Editing a minibinder against the sigma factor SigD

The surface this binder covers is mostly helical, with patches of leucine, valine and methionine bordered by arginines and a few acidic side chains. It belongs to SigD, an ECF RNA polymerase sigma factor from Nocardiaceae. The 81-residue starting binder meets it mainly through helix 1, helix 4 and the C-terminal tail.

Target sequence: MSTSMDTLEDVVPRAVAGDRAALERVLVLIQPPIRRYCASRIGNLDVAADDVVQDVCLALVTAIPKYRDMGKPFMAFVYGIAAHKLADAGRRSALRQTFSTAELPEEVSGEDGPEQVALGDELRSHAQALMNTLPPKYSKIILMRVVWGLTAPQTGEALGMTAGAVRVAQHRAMNMLRAELSNFSLLAARTAA

Starting binder: MKLSPEGRETLREIARRLGDGTAVGKVINRILDKPDDEVDIDDLYELDYALDKYFEKEGISVADQRAIRLLLTIAFNLVPD

Folding the sequences together gives this model.
Amino acid sequence: MSTSMDTLEDVVPRAVAGDRAALERVLVLIQPPIRRYCASRIGNLDVAADDVVQDVCLALVTAIPKYRDMGKPFMAFVYGIAAHKLADAGRRSALRQTFSTAELPEEVSGEDGPEQVALGDELRSHAQALMNTLPPKYSKIILMRVVWGLTAPQTGEALGMTAGAVRVAQHRAMNMLRAELSNFSLLAARTAA
Amino acid sequence: MKLSPEGRETLREIARRLGDGTAVGKVINRILDKPDDEVDIDDLYELDYALDKYFEKEGISVADQRAIRLLLTIAFNLVPD
């Protein structure tokens, strides 16, 4: 009978603390669910699920010390990494498929995809208007934390603030943005009129 | 997940603008059909993936991609720790 509980609950705290054997065990335990997750999302991508899983494992080695169990399951943290790696792999696969044409898709031709016009300035203008309701310090924190993905310590270092102060300011800024979202309903004109 | 009525309206508008028939539009509308206590993190990860595929396929500018992700972050109250 197995005498060790080799579950994620048992090994993750030790892996976060730097225990290499625990980290190796975490990497073994996450692969089956991550492979299933990746396979269900890959579809027609010219990408092997095993390659994405390997990328996730590599990223997790450096990311796991940053994991904080603040009401977020460890697997949600791992799935976040996997989603990003799948997106990156999808972009690389599409680029390889166009390699034979020697073209890189970009804002080259404004040939009018009807969908792109519909997406256009309204969503961007709305997002900018919301950010404009914030004092500059708060908007900078939101950009660094939310858009650029910097950690609270990294953001604090850039802004001359403690990580704790960044988190407090970020929370306040998000509350201000959510309040403005309720005032800024995109559909208010459709229903209130 | 915390998805206020205003957040739901924002998601609905995003889905309409991206196209309700697109893969990403269908993901958003599936989320909108759920009660708040049934929206889970896998829904958000699926949406993030579908967005990236849509952005790449349609050649969406980085500025528009960031705007959409910001609006979604606000709507879902996604605050990284």

Every structure and binding effect described here is computed, not measured. Each trial edits the parent sequence, meaning the best design so far.

What is the effect of R17->E/Y49->D/L71->V on binding? Negative, by prediction. In the parent sequence, R17 forms a salt bridge with target E122, L71 rests against target L123 and A127, and binder Y49 has no steady partner. The variant cannot be placed reliably. Facing an acid with another acid and shortening a hydrophobic contact could both hurt, but their effects cannot be separated here.

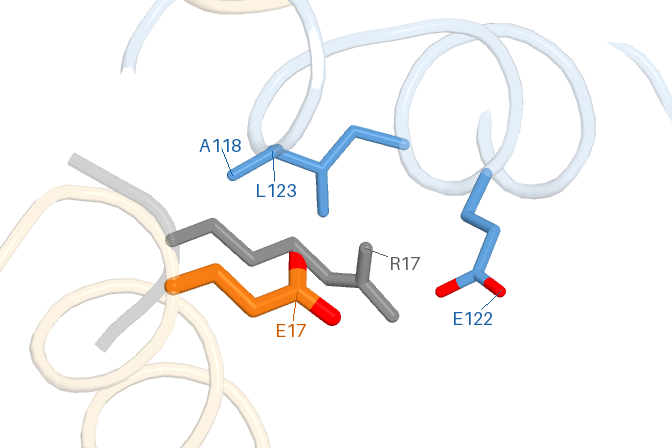
R17->E is overlaid on the parent pose near target A118, E122 and L123, with the old side chain gray, the new one orange and target residues blue. Dashes in these pictures mark polar contacts in a single prediction; the text counts only contacts that most of the models share.

In which direction does R16->L/S61->K/L78->V move binding? Neither: predicted binding stays about the same, and the edits are not kept. Binder position 16 has no steady contact either way, K61 brings a positive charge near target R124, and binder V78 loses a faint touch on target M174. The pose shifts, but these positions seem peripheral enough to absorb the changes.

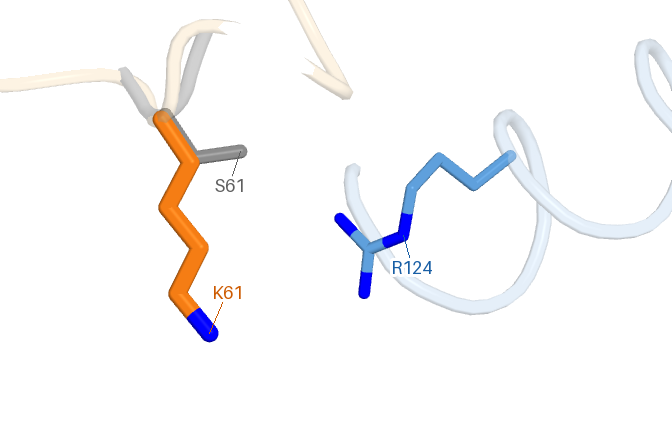
S61->K appears beside target R124, with the old binder overlaid on the new pose.

Does the L18->G/D42->S/Y49->F variant hold the target more tightly? Seemingly not; its predicted grip loosens, and no dependable pose emerges. Binder L18 had leaned on target L119, while binder D42 only grazed target R41 and binder Y49 lacked a stable contact. Glycine removes a hydrophobic side chain and tends to destabilize helices, which may contribute.

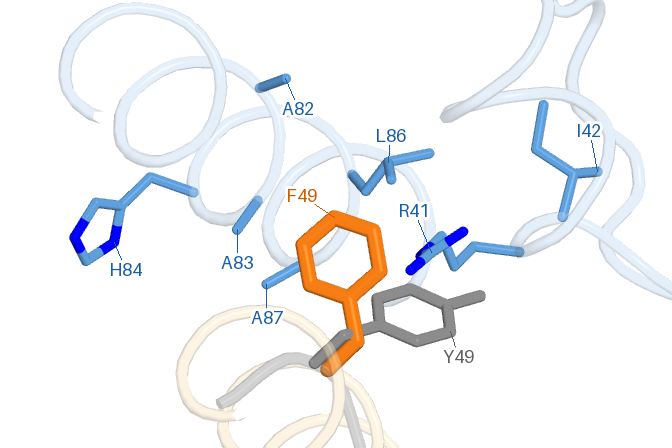
Y49->F is overlaid on the parent pose near target R41, I42, A83 and H84.

What happens to affinity when E9->D/I60->Q/P80->R is introduced? Predicted affinity falls. Binder E9 had hardly reached the target, but binder I60 lay against target L119, and the backbone of binder P80 hydrogen-bonded to target R145 and Q170. The new placement is uncertain. Glutamine may suit the leucine poorly, and losing proline may loosen the tail.

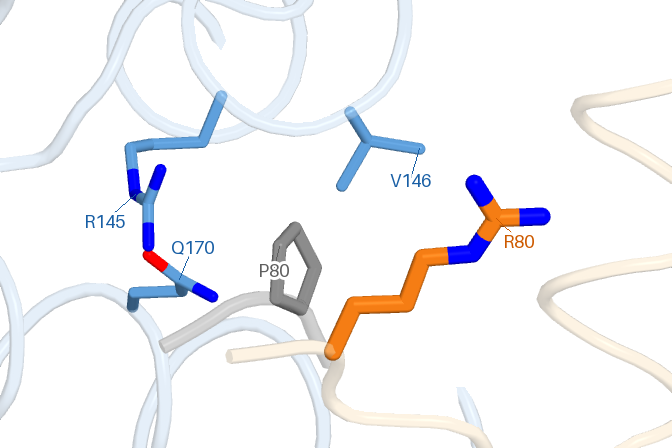
P80->R is overlaid on the parent pose near target R145, V146 and Q170.

What is the predicted effect of L18->M/I74->M/D81->N on binding? Negative. The edits alter binder L18's contact with target L119, replace the isoleucine nestled against target L177, R178 and L181, and neutralize the charge paired with target R167. Flexible methionines may fit less snugly than branched side chains, though without a trustworthy pose this remains a guess.

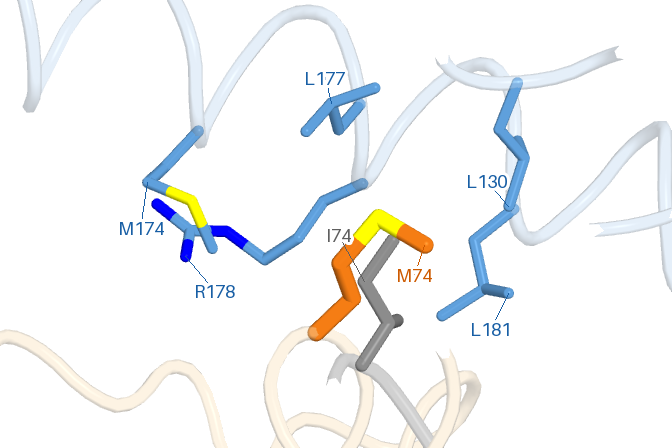
I74->M is shown among target L130, M174, L177, R178 and L181.

Which way does binding move with E6->N/I14->L/L71->Y? Downward: modelled binding deteriorates, and the binder finds no convincing position. Binder E6 had touched target S182, and binder I14 had brushed target L123. Tyrosine may be too bulky for binder L71's place against target L123 and A127. Both smaller and larger replacements have now accompanied losses, although neither was tried alone.

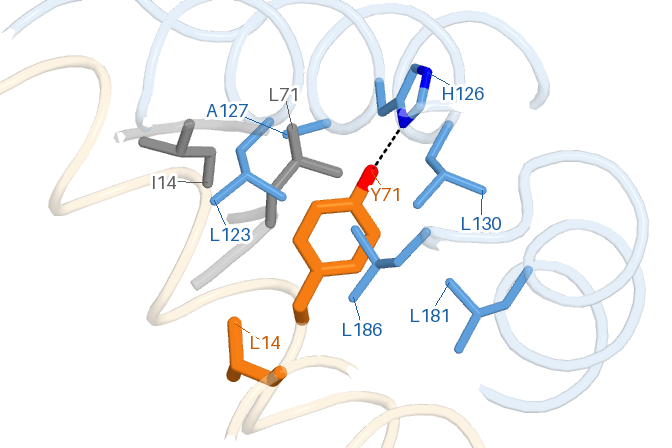
L71->Y and I14->L are shown near target L123, H126, A127 and L130.

Does I14->V/D42->R/I60->L give a tighter hold? Apparently not; the computed grip weakens, so the starting design remains the parent sequence. The variant's contacts cannot be read with confidence. Arginine at binder position 42 could be repelled by target R41, and reshaping the two isoleucines could disturb packing near target L119 and L123.

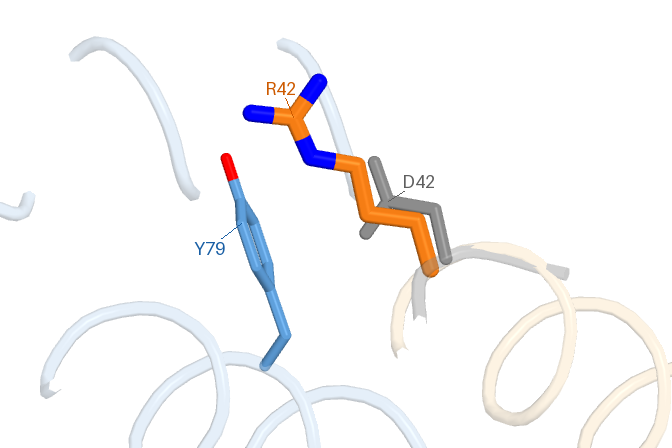
D42->R is overlaid on the parent pose near target Y79.

How does affinity respond to D64->N/T73->A/D81->E? Predicted affinity rises, and this variant becomes the parent sequence. Binder N64 trades a salt bridge with target R124 for packing against target G120 and R124. Binder A73 only skims target V146, while binder E81 keeps the backbone hydrogen bond to target R145 but loses the bridge to target R167.

These local changes do not readily explain a gain. It may come from a shift in pose, which brings binder T10 onto target L181, binder R17 onto target L119 and binder D40 into a salt bridge with target K72.

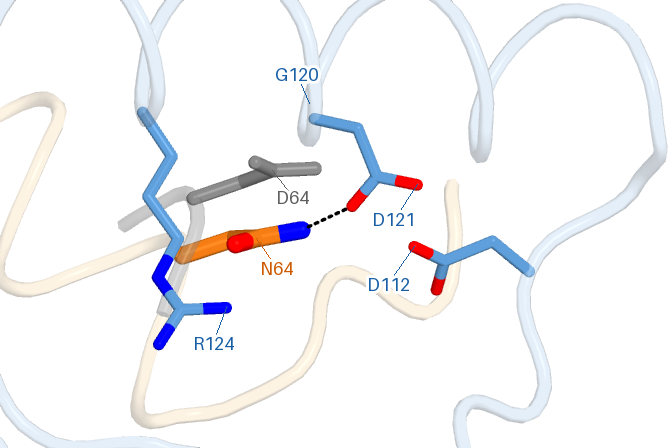
D64->N appears near target G120, D121 and R124, with the old binder overlaid on the new pose.

What effect does D42->E/E56->D/E81->D have on binding? Strongly positive in the prediction, and all three edits carry forward. Each changes an acid's length while keeping its partner: binder E42 meets target K72, binder D56 pairs with target R36, and the restored binder D81 bonds through its backbone to target R145. Elsewhere, binder D52 gains a salt bridge with target R41 and binder R66 reaches target W148, though binder D40 loses its bridge. A better overall fit is plausible, but no single edit can take the credit.

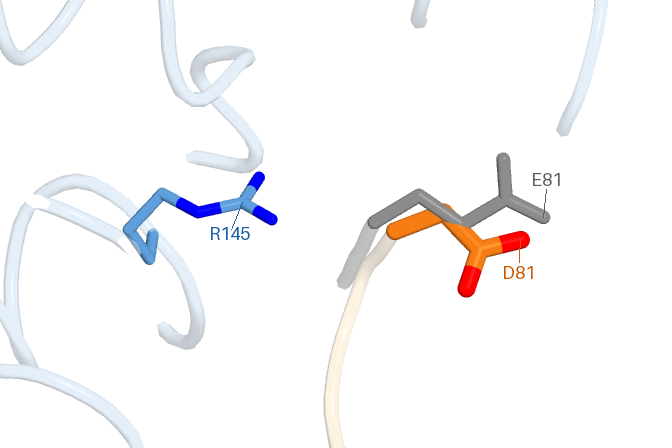
E81->D is shown with target R145.

In which direction does E6->M/Y49->I/D52->W take binding? Sharply downward, by prediction. Binder M6 keeps the same neighbours as the glutamate. In the parent sequence, Y49 now spans target P73, M75 and Y79, whereas isoleucine reaches only the last. Binder W52 lies against target R36, Y37 and Y79, but gives up the salt bridge to target R41 and the hydrogen bond to target Y79. Added bulk appears to be a poor substitute for those polar pairings.

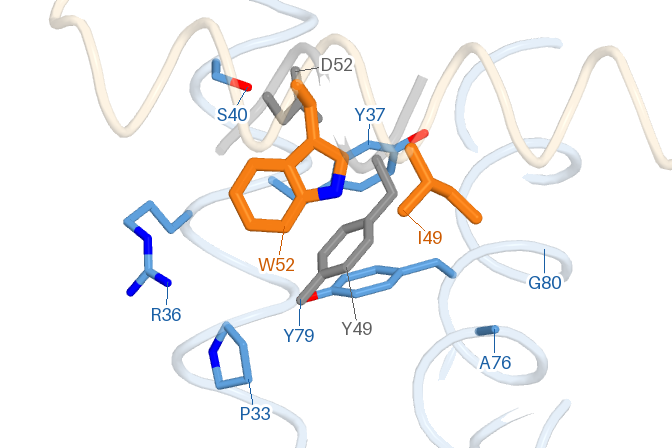
D52->W and Y49->I are shown near target R36, Y37 and Y79.

Does the R17->Y/Y45->S/R66->W variant cling more tightly? Seemingly not; its modelled hold slackens. In a shifted pose, binder Y17 gains packing but cannot keep the salt bridge to target E122. Binder S45 abandons the tyrosine's contacts with target Y79, G80 and A83, and binder W66 retains target V147 but loses target W148. The losses probably outweigh the new packing.

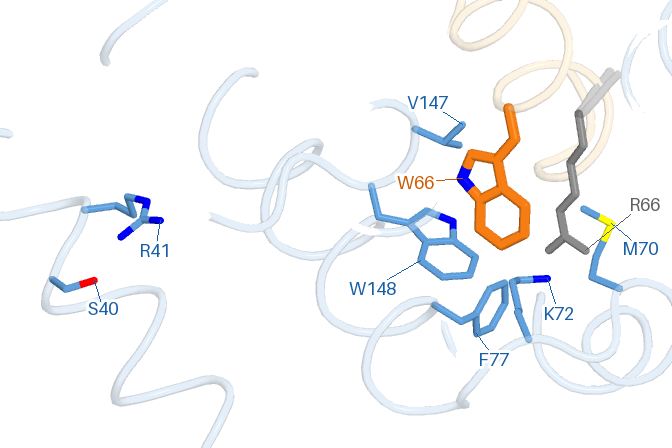
R66->W is shown near target S40, R41, V147 and W148.

What becomes of affinity with E46->L/E58->Q/R66->F? Predicted affinity falls steeply, leaving no reliable pose. Binder E46 had rested on target K72 and P73, binder E58 on target Q116, and binder R66 on target V147 and W148. Leucine removes an acid beside a lysine, and a rigid aromatic ring may lack arginine's flexible reach. Either could contribute.

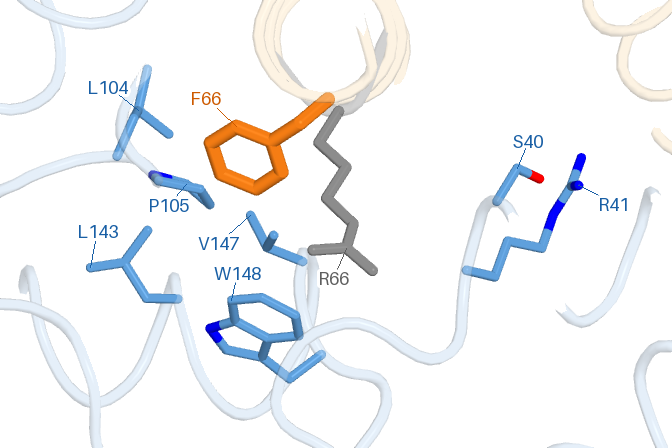
R66->F is overlaid on the parent pose near target S40, R41, V147 and W148.

What is the effect of R17->Y/Y54->Q/P80->Y on binding? Negative, as computed. The pose moves, binder Y17 again forfeits the bridge to target E122, and binder Q54 loses a hydrogen bond to target Q116. Binder Y80 stays against target R145 and V146 but drops the backbone bond to target Q170. A recovered bridge from binder D81 to target R167 apparently cannot compensate.

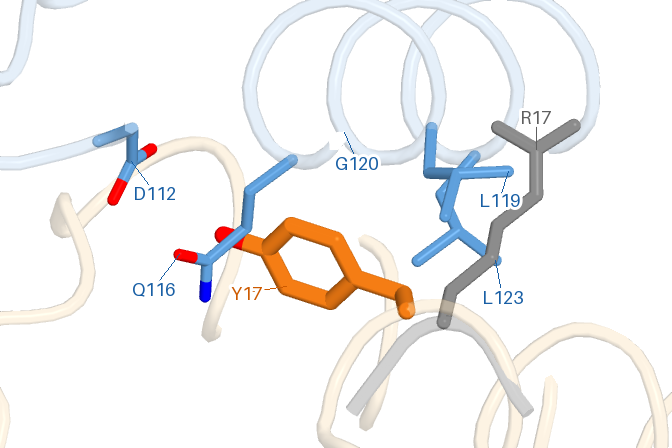
R17->Y appears near target Q116, L119, G120 and L123, with the old binder overlaid on the new pose.

Which way does S61->Q/I68->L/P80->E send binding? Far downward in the prediction, with the placement unresolved. Binder S61 had hydrogen-bonded to target E107, binder I68 had fitted against target L123, and binder P80 had met target R145, V146 and Q170. Every replacement of this proline has accompanied a loss, suggesting that its rigidity matters, though other edits always came with it.

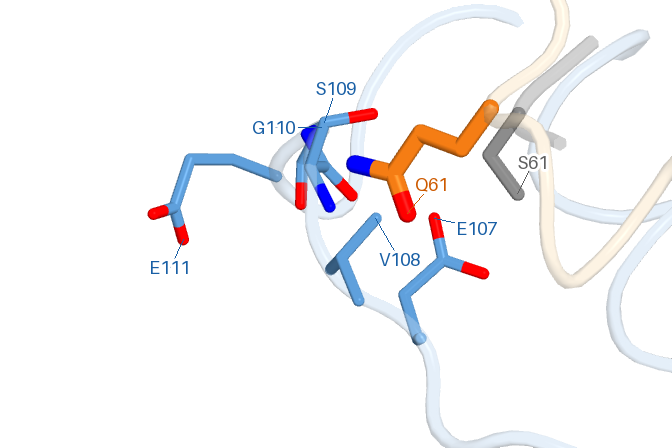
S61->Q is overlaid on the parent pose near target E107, S109 and E111.

Does D40->T/K53->E/A73->T tighten the hold on the target? Seemingly yes: predicted binding improves, and this variant becomes the parent sequence. Binder position 40 has no steady contact before or after. Binder E53 replaces an unengaged lysine and takes over from binder D56 in the salt bridge to target R36. The restored binder T73 settles against target V146, which alanine only skimmed. Better charge matching and fuller packing may both help.

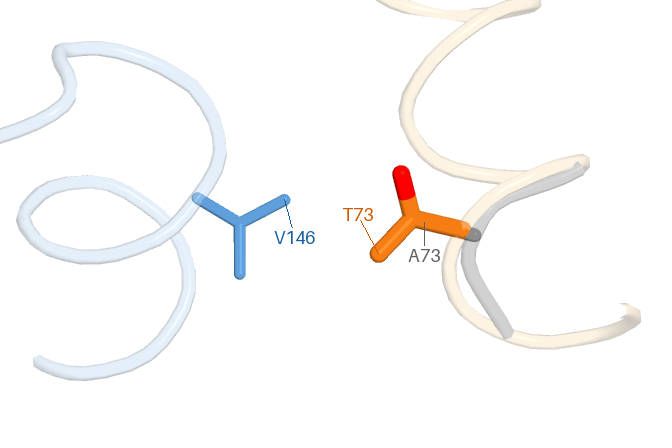
A73->T is shown with target V146.

What happens to affinity when Y49->Q/N64->I/N77->D is introduced? Predicted affinity drops sharply, and the edits are discarded. Binder Q49 loses hold of target P73, M75 and Y79. Binder I64 still touches target G120 but lacks asparagine's hydrogen bonds to target D121 and R124, while binder D77 stays against target R178. The pose shifts, and binder E42 and D43 part from target K72. Weakening two separate patches at once may explain the size of the loss.

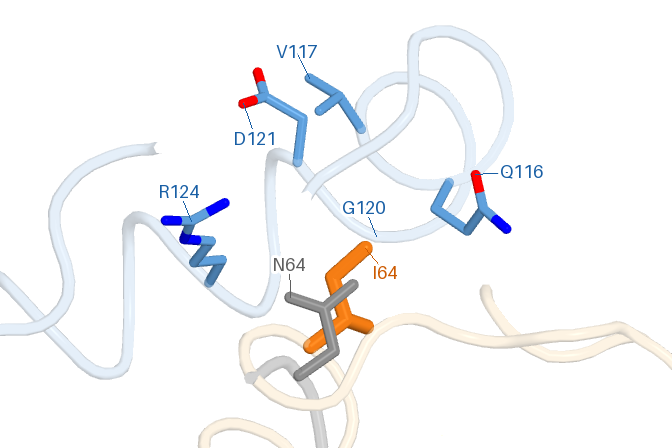
N64->I is shown near target G120, D121 and R124.

The best design overall differs from the start by D40->T/D42->E/K53->E/E56->D/D64->N. It has a confidently modelled interface and is predicted to bind far better.

Final binder: MKLSPEGRETLREIARRLGDGTAVGKVINRILDKPDDEVTIEDLYELDYALDEYFDKEGISVANQRAIRLLLTIAFNLVPD

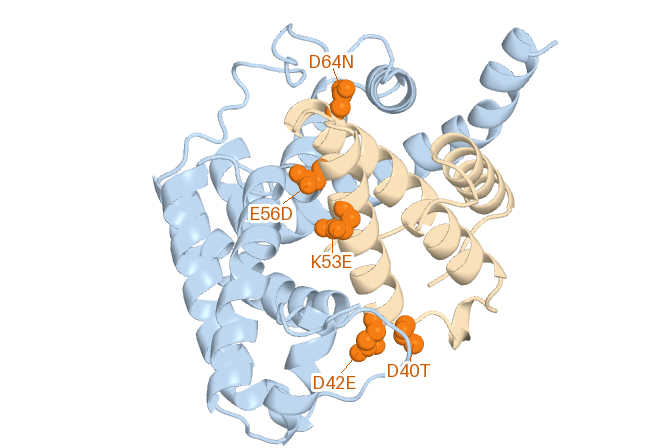
The whole final complex shows the target in pale blue and the binder in pale orange, with side chains that differ from the start as orange spheres.

The predictions favor a binder whose helix 4 presents branched hydrophobic side chains, I68, L70, L71 and I74, to target L123, A127, M131, L177 and L181. Beside these, they favor binder N64 for hydrogen bonding, T73 for compact packing, and R66, which lies against target V147 and W148 while bonding to the backbone of target S40 and I42.

On binder helix 3, they favor tyrosines at 45 and 49 around target Y79, acids at 42, 43 and 46 facing target K72, and acids at 52 and 53 facing target R41 and R36. Binder R17 supplies a positive partner for target E122, and binder P80 and D81 offer backbone bonds to target R145.

Because edits always came in groups, these preferences are inferences. The predictions argue against trading paired charges or hydrogen bonds for hydrophobic bulk, removing the interface tyrosines, reshaping the branched residues of helix 4, or replacing the tail's proline.